# Binder design against an MPN domain-containing protein from Sphingomonadaceae

Target sequence: MSSIPVAPPRAAFRKLDAEHVAIALFAPIRDLATEVAMFAYVDSDWRLLGVRTRPSNETGTVDVPIRAIVADALVFDAAGVVMAHNHPSGDPTPSEGDRALTRRLARALDGVGVRLIDHLVLAGPETASFRRIGLL

Starting binder sequence: SVEEEVKEFLKDLKEEYKDDGFSKLRLTISEDGLISSFLDLTKASKEVREKIRERIEEFLESLGEYAMIVPSDDGSIFLFIDADDDDDDDDQ

Here is the predicted structure of the unmutated complex.
């Protein structure tokens, strides 16, 4: 049973414990002209451990190498991962490819004891959450 | 405020390097002080990227706030700063 600190250090990075905090973290990718994926790794107390980005390939689609994401989760000793990517089109609807990849990634992370907490799609003013819409 | 210092620093940095491949700066500041930014350096030389990285690191040391510098494979930088507004300073 871990103890709760009397006061957390002011230099500690904040917890990613609400969707709006995650949206704020990922905001810089929202309006990019190409698709970029971003992965935020958290511990069991939701504290942000690290961030990784994956740019789109030359065809304009995000190449998410599942082995690399799993490896990063282990390097960070993460309990969870929140991911996001943008749609330059402004349409937040997850593609069939987005859905298939997300399920594969969630299964791979689960296999090493890491939870894929959510996948956010940032498109213009809109944000879709895989968790909210029942796809995760 | 920390948010204004960061905004001024990044805007001045972009102006300094705009002709050297620093083509775009995106900056978002949340109501509770999370600063999330993107520096498009895809057109900058390796030397310019290194200089910009050094300038950012020096600035962050002087600022004293928790930050993460996240390089992208294309040479761009995402910069996250958790601006710690003390409770005795509510003017965000």
């Amino acid at each position: 049973m871990s103890s709760i600190p009397v006061a957390p250090p002011r230099a500690a990075f904040r917890k990613l414990d609400a969707e709006h905090v995650a949206i704020a973290l990922f905001a810089p990718i929202r309006d990019l002209a190409t698709e970029v994926a971003m992965f935020a790794y958290v511990d069991s107390d939701w504290r942000l451990l690290g961030v990784r980005t994956r740019p789109s390939n030359e065809t304009g689609t995000v190449d998410v190498p599942i082995r690399a994401i799993v490896a990063d989760a282990l390097v960070f000793d993460a309990a969870g991962v929140v991911m996001a990517h943008n749609h330059p089109s402004g349409d937040p609807t997850p593609s069939e490819g987005d859905r298939a990849l997300t399920r594969r990634l969630a299964r791979a992370l689960d296999g090493v004891g890491v939870r894929l907490i959510d996948h956010l799609v940032l498109a213009g003013p809109e944000t879709a959450s895989f968790r909210r819409i029942g796809l995760l | 405020s920390v948010e204004e210092e960061v905004k001024e620093f990044l805007k001045d940095l972009k102006e300094e390097y705009k002709d050297d491949g620093f083509s775009k700066l995106r900056l978002t500041i949340s109501e509770d002080g999370l600063i999330s930014s993107f520096l498009d350096l895809t057109k900058a030389s390796k030397e310019v990227r290194e200089k910009i990285r050094e300038r950012i690191e020096e600035f962050l040391e002087s600022l004293g706030e928790y930050a993460m510098i996240v390089p992208s494979d294309d040479g761009s930088i995402f910069l996250f700063i958790d601006a710690d507004d003390d409770d005795d300073d509510d003017d965000q």

All structures and binding effects described here were predicted by computation, and none was measured in a laboratory.

## Design 1: Asp86→Phe

Asp86→Phe was predicted to leave binding about the same as in the starting design. Neither side chain made steady contact with the target from this binder loop, and the substitution was not kept.

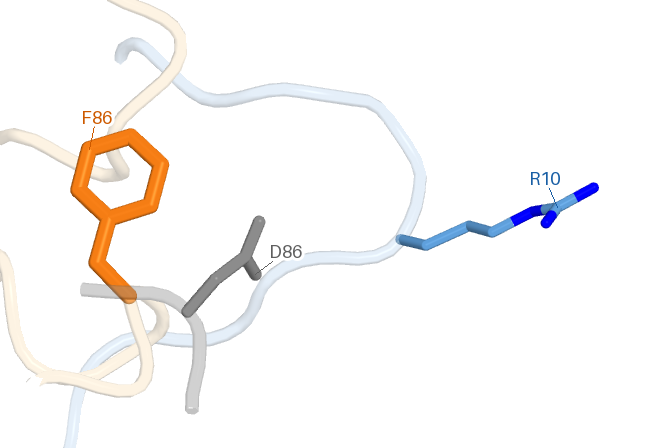
Asp86→Phe with target Arg10, showing the old side chain in gray, the new one in orange and the target in blue. Dashes in these pictures mark polar contacts in a single prediction; the text counts only contacts that most of the models share.

## Design 2: Ser36→Tyr

Ser36→Tyr was predicted to weaken binding greatly. On the binder's second strand, serine had hydrogen-bonded to the backbone of target Ala24 and Leu25 and rested against Leu25 and Pro28. Tyrosine gave no reliable bound model, probably because its ring could not fit so close to the target helix.

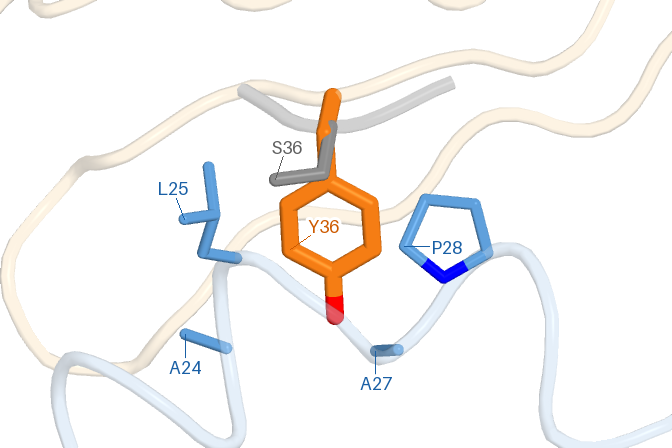
Ser36→Tyr with target Ala24, Leu25, Ala27 and Pro28.

## Design 3: Arg26→Lys

With Arg26→Lys, predicted binding hardly changed. Arginine on the binder's first strand had lain against target Asp31, whereas lysine formed a salt bridge with it and touched target Pro28. The new charge pair brought no evident gain, so the starting design remained the best so far.

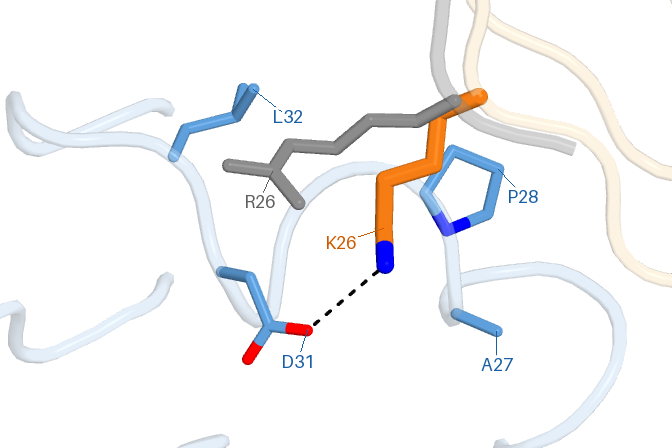
Arg26→Lys with target Ala27, Pro28, Asp31 and Leu32.

## Design 4: Asp84→Ala

Asp84→Ala made little difference to predicted binding and was set aside. The aspartate in this binder loop had only grazed target Arg10, and alanine only grazed target Arg14, suggesting that the charge contributed little.

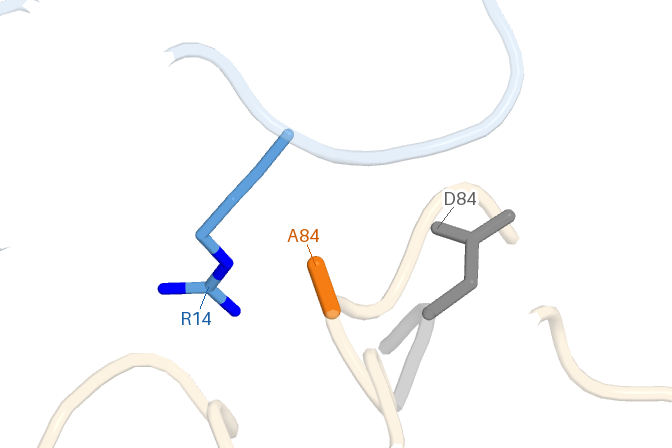
Asp84→Ala with target Arg14, the old binder overlaid on the new pose.

## Design 5: Arg26→Asn

Arg26→Asn was predicted to strengthen binding. Where arginine had simply leaned on target Asp31, asparagine hydrogen-bonded to it and to the backbone of target Pro28, while also packing against that proline. Binder Lys24 gained a salt bridge with Asp31 and contact with target Leu32.

The short, neutral amide may have suited this spot by reaching the backbone while leaving room for Lys24. This became the best design so far, and Asn26 was carried forward.

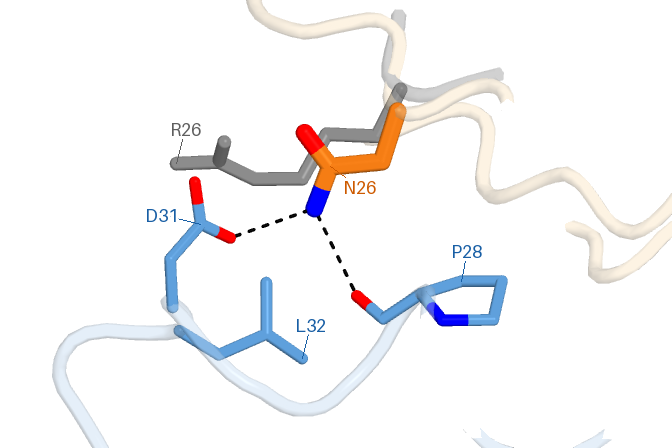
Arg26→Asn with target Pro28, Asp31 and Leu32.

## Design 6: Ser37→Leu

The Ser37→Leu design was predicted to bind more weakly than the best design so far and was dropped. Both residues, on the binder's second strand, only brushed target Pro28. Binder Lys24 lost contact with target Leu32 while binder Tyr66 gained one with target Ala7, hinting at an indirect shift in fit.

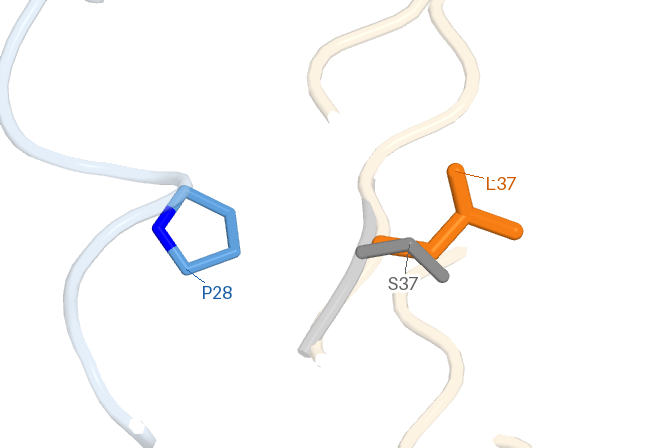
Ser37→Leu with target Pro28.

## Design 7: Val70→Phe

Val70→Phe was predicted to bind far worse and was discarded. Valine on the binder's third strand had packed against target Val51, and phenylalanine reached Leu48 and Gly50 as well. However, binder Lys24 lost its salt bridge to target Asp31, Ser36 its hydrogen bond to target Leu25, and Met68 its contact with target Leu49. The ring probably wedged the surfaces out of alignment.

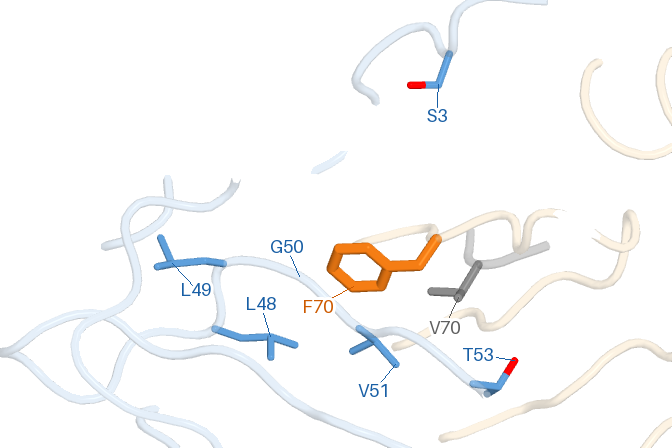
Val70→Phe with target Ser3, Leu48, Leu49, Gly50, Val51 and Thr53.

## Design 8: Ser30→Gly

Ser30→Gly was predicted to weaken binding and was not retained. Serine had lightly touched target Arg14 and Ala24, while glycine made no steady contact. Such marginal contacts explained little, but glycine's flexibility may have loosened the binder's first strand.

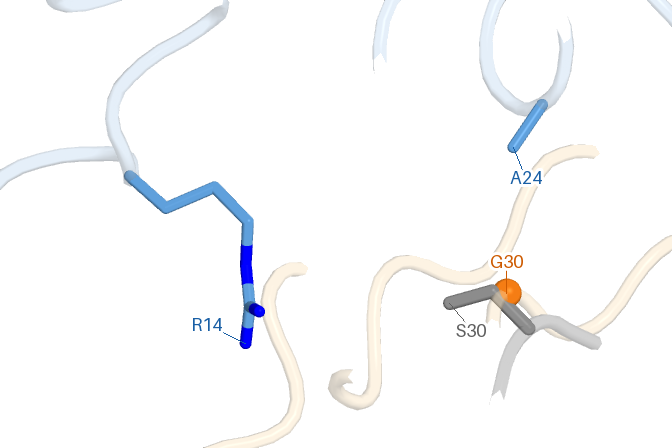
Ser30→Gly with target Arg14 and Ala24.

## Design 9: Lys24→Phe

With Lys24→Phe, the binder was predicted to bind worse, so lysine stayed. Phenylalanine on the first strand found no steady partner, giving up the salt bridge to target Asp31 and the packing against Leu32. Neighboring binder Asn26 also lost its hydrogen bond to Asp31, which may have contributed to the decline.

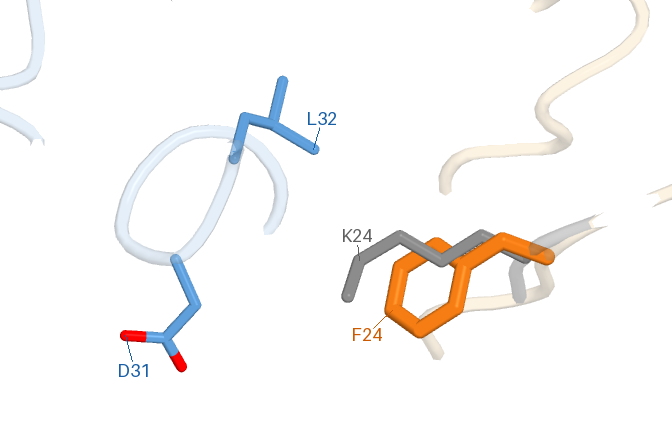
Lys24→Phe with target Asp31 and Leu32.

## Design 10: Lys24→Tyr

Lys24→Tyr left predicted binding roughly level with the best design so far and was not adopted. Tyrosine also gave up the salt bridge and only skimmed target Leu32, but binder Asn26 kept its hydrogen bond to target Asp31. The salt bridge therefore seemed dispensable, and the Asn26 bond may have been what separated tyrosine from phenylalanine.

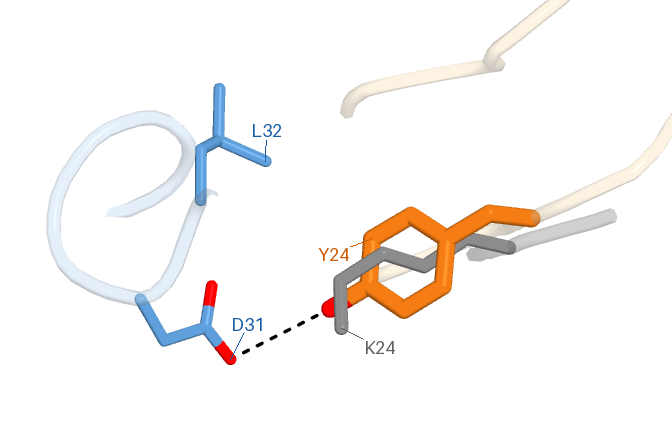
Lys24→Tyr with target Asp31 and Leu32.

## Design 11: Phe78→Met

Phe78→Met was predicted to bind less tightly and was dropped. From the binder's fourth strand, both side chains packed against target Pro28, Ile29, Met38 and Thr53, so the contacts alone did not explain the loss. A broad, rigid ring may have filled this largely hydrophobic patch better than an aliphatic chain.

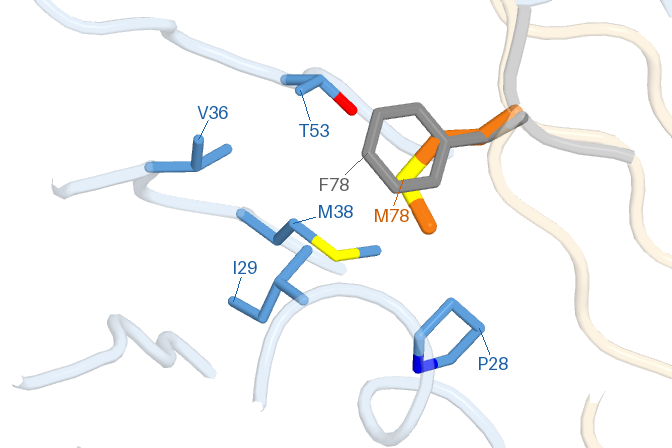
Phe78→Met with target Pro28, Ile29, Val36, Met38 and Thr53.

## Design 12: Leu34→Phe

Weaker binding was predicted for Leu34→Phe, and leucine was retained. Either residue on the binder's second strand touched target Phe13, Arg14, Ala24 and Leu25. The unchanged partners offered no explanation, though leucine's smaller, branched shape may have fitted better between the target's loop and helix.

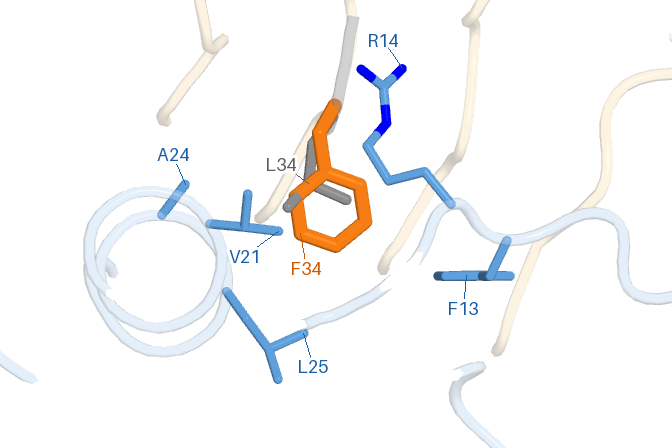
Leu34→Phe with target Phe13, Arg14, Val21, Ala24 and Leu25.

## Design 13: Gly33→Ala

Gly33→Ala was predicted to bind about as well as the best design so far. Glycine on the binder's second strand had scarcely reached target Arg14, whereas alanine hydrogen-bonded to it through the backbone. Binder Asp32 and Asp82 already engaged that arginine, perhaps leaving little to gain. Glycine stayed.

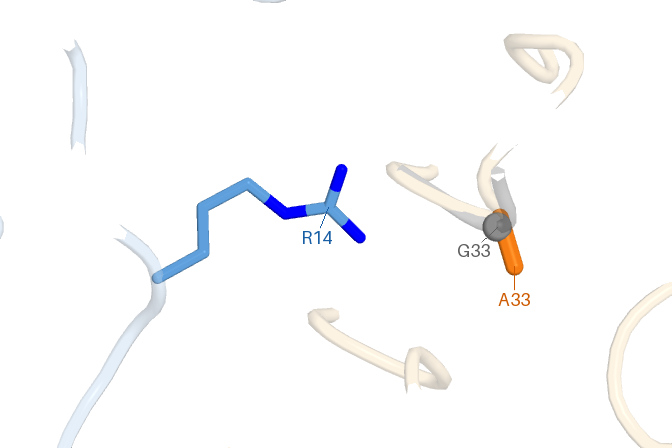
Gly33→Ala with target Arg14.

## Design 14: Phe80→Ala

The Phe80→Ala design was predicted to bind more tightly. Phenylalanine on the binder's fourth strand had packed against target Leu25, Met38 and Val51, while alanine touched only Phe13. Binder Phe78 gained contact with target Leu25 and lost Ile29, and binder Thr28 and Phe38 both gained contact with target Pro28.

Removing the ring probably let the binder's sheet settle closer to the target helix. This became the best design so far, carrying Ala80 forward with Asn26.

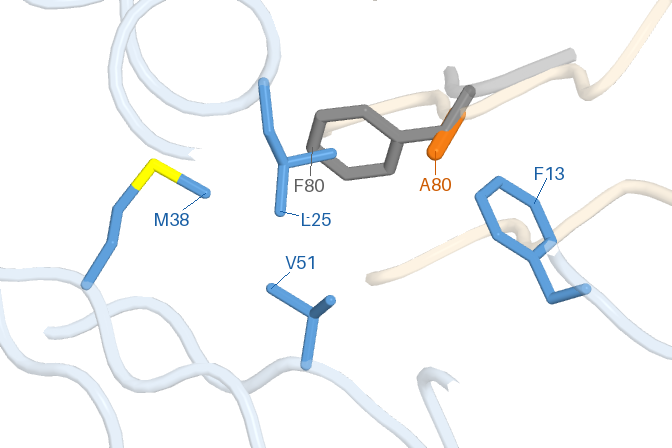
Phe80→Ala with target Phe13, Leu25, Met38 and Val51.

## Design 15: Ser30→Ala

Ser30→Ala had no appreciable effect on predicted binding and was not kept. Serine had grazed target Arg14 and Ala24, and alanine grazed only Ala24. Together with the earlier glycine result, this suggested that the strand benefited from a small side chain here but did not need the hydroxyl.

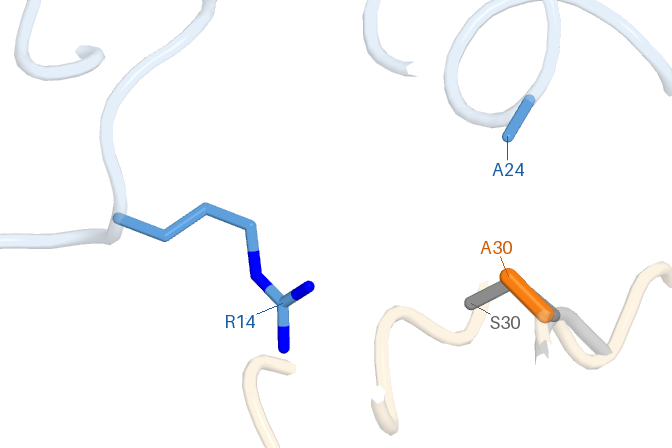
Ser30→Ala with target Arg14 and Ala24.

## Design 16: Gly33→Ala

Gly33→Ala, now in the binder containing Ala80, again left predicted binding essentially unchanged. A backbone hydrogen bond to target Arg14 once more replaced glycine's faint contact. The methyl group appeared tolerated in both settings, but it was not carried forward.

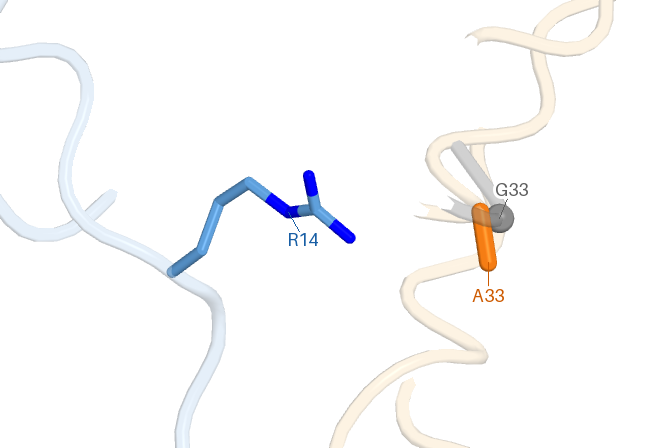
Gly33→Ala with target Arg14.

## Design 17: Ser36→Gln

Ser36→Gln was predicted to weaken binding sharply and was discarded. As with tyrosine, no dependable bound pose emerged. Although glutamine can form hydrogen bonds, it was probably too long to occupy serine's place against the backbone of target Ala24 and Leu25.

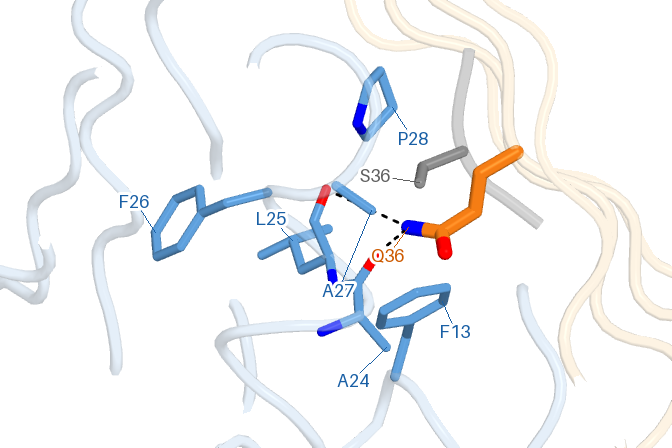
Ser36→Gln with target Phe13, Ala24, Leu25, Phe26, Ala27 and Pro28.

## Design 18: Phe78→Leu

Phe78→Leu was predicted to bind worse and was not kept. Phenylalanine had spanned target Leu25, Pro28, Met38, Val51 and Thr53, but leucine reached only Met38 and Thr53. Binder Lys24 also lost contact with target Leu32, and binder Ser36 lost its hydrogen bond to target Ala24. As with methionine, hydrophobicity alone seemed unable to replace the ring.

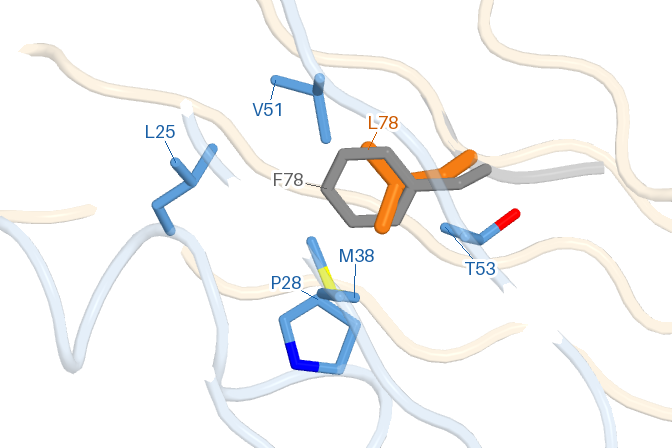
Phe78→Leu with target Leu25, Pro28, Met38, Val51 and Thr53.

## The best design

Design 14, which carried Arg26→Asn/Phe80→Ala, was the best overall. It was predicted to bind better than the starting design, with a confidently modelled interface.

Final binder sequence: SVEEEVKEFLKDLKEEYKDDGFSKLNLTISEDGLISSFLDLTKASKEVREKIRERIEEFLESLGEYAMIVPSDDGSIFLAIDADDDDDDDDQ

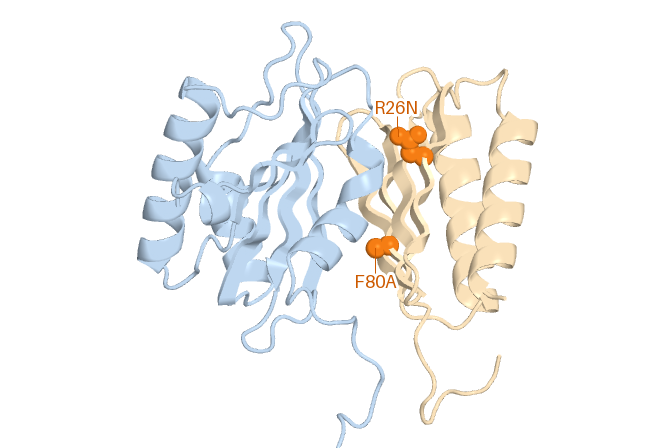
The final complex, with the target in pale blue, the binder in pale orange and the side chains that differ from the start as orange spheres.

## What the predictions favor against this target

The predictions favored a binder sheet lying close against the target helix around Ala24, Leu25 and Pro28. Binder position 36 was best served by a small hydrogen-bonding serine, and position 26 by asparagine, which reached both the target's Pro28 backbone and Asp31.

Across the hydrophobic surface, the preferred binder residues were an aromatic Phe78 over target Leu25, Met38 and Val51, a small Ala80 beside it, a compact Val70 against target Val51, and Leu34 against target Phe13 and Leu25. Binder Asp32 and Asp82 formed salt bridges with target Arg14, and binder Tyr66 and Met68 covered target Phe13, though none of these was varied.

The predictions argued most strongly against long or bulky side chains at binder position 36 and phenylalanine at 70. They also disfavored phenylalanine at 24, 34 or 80, methionine or leucine at 78, leucine at 37 and glycine at 30. The substitutions at loop positions 84 and 86 offered nothing. An added contact helped little by itself, and the predicted gains came when neighboring residues also fitted the target better.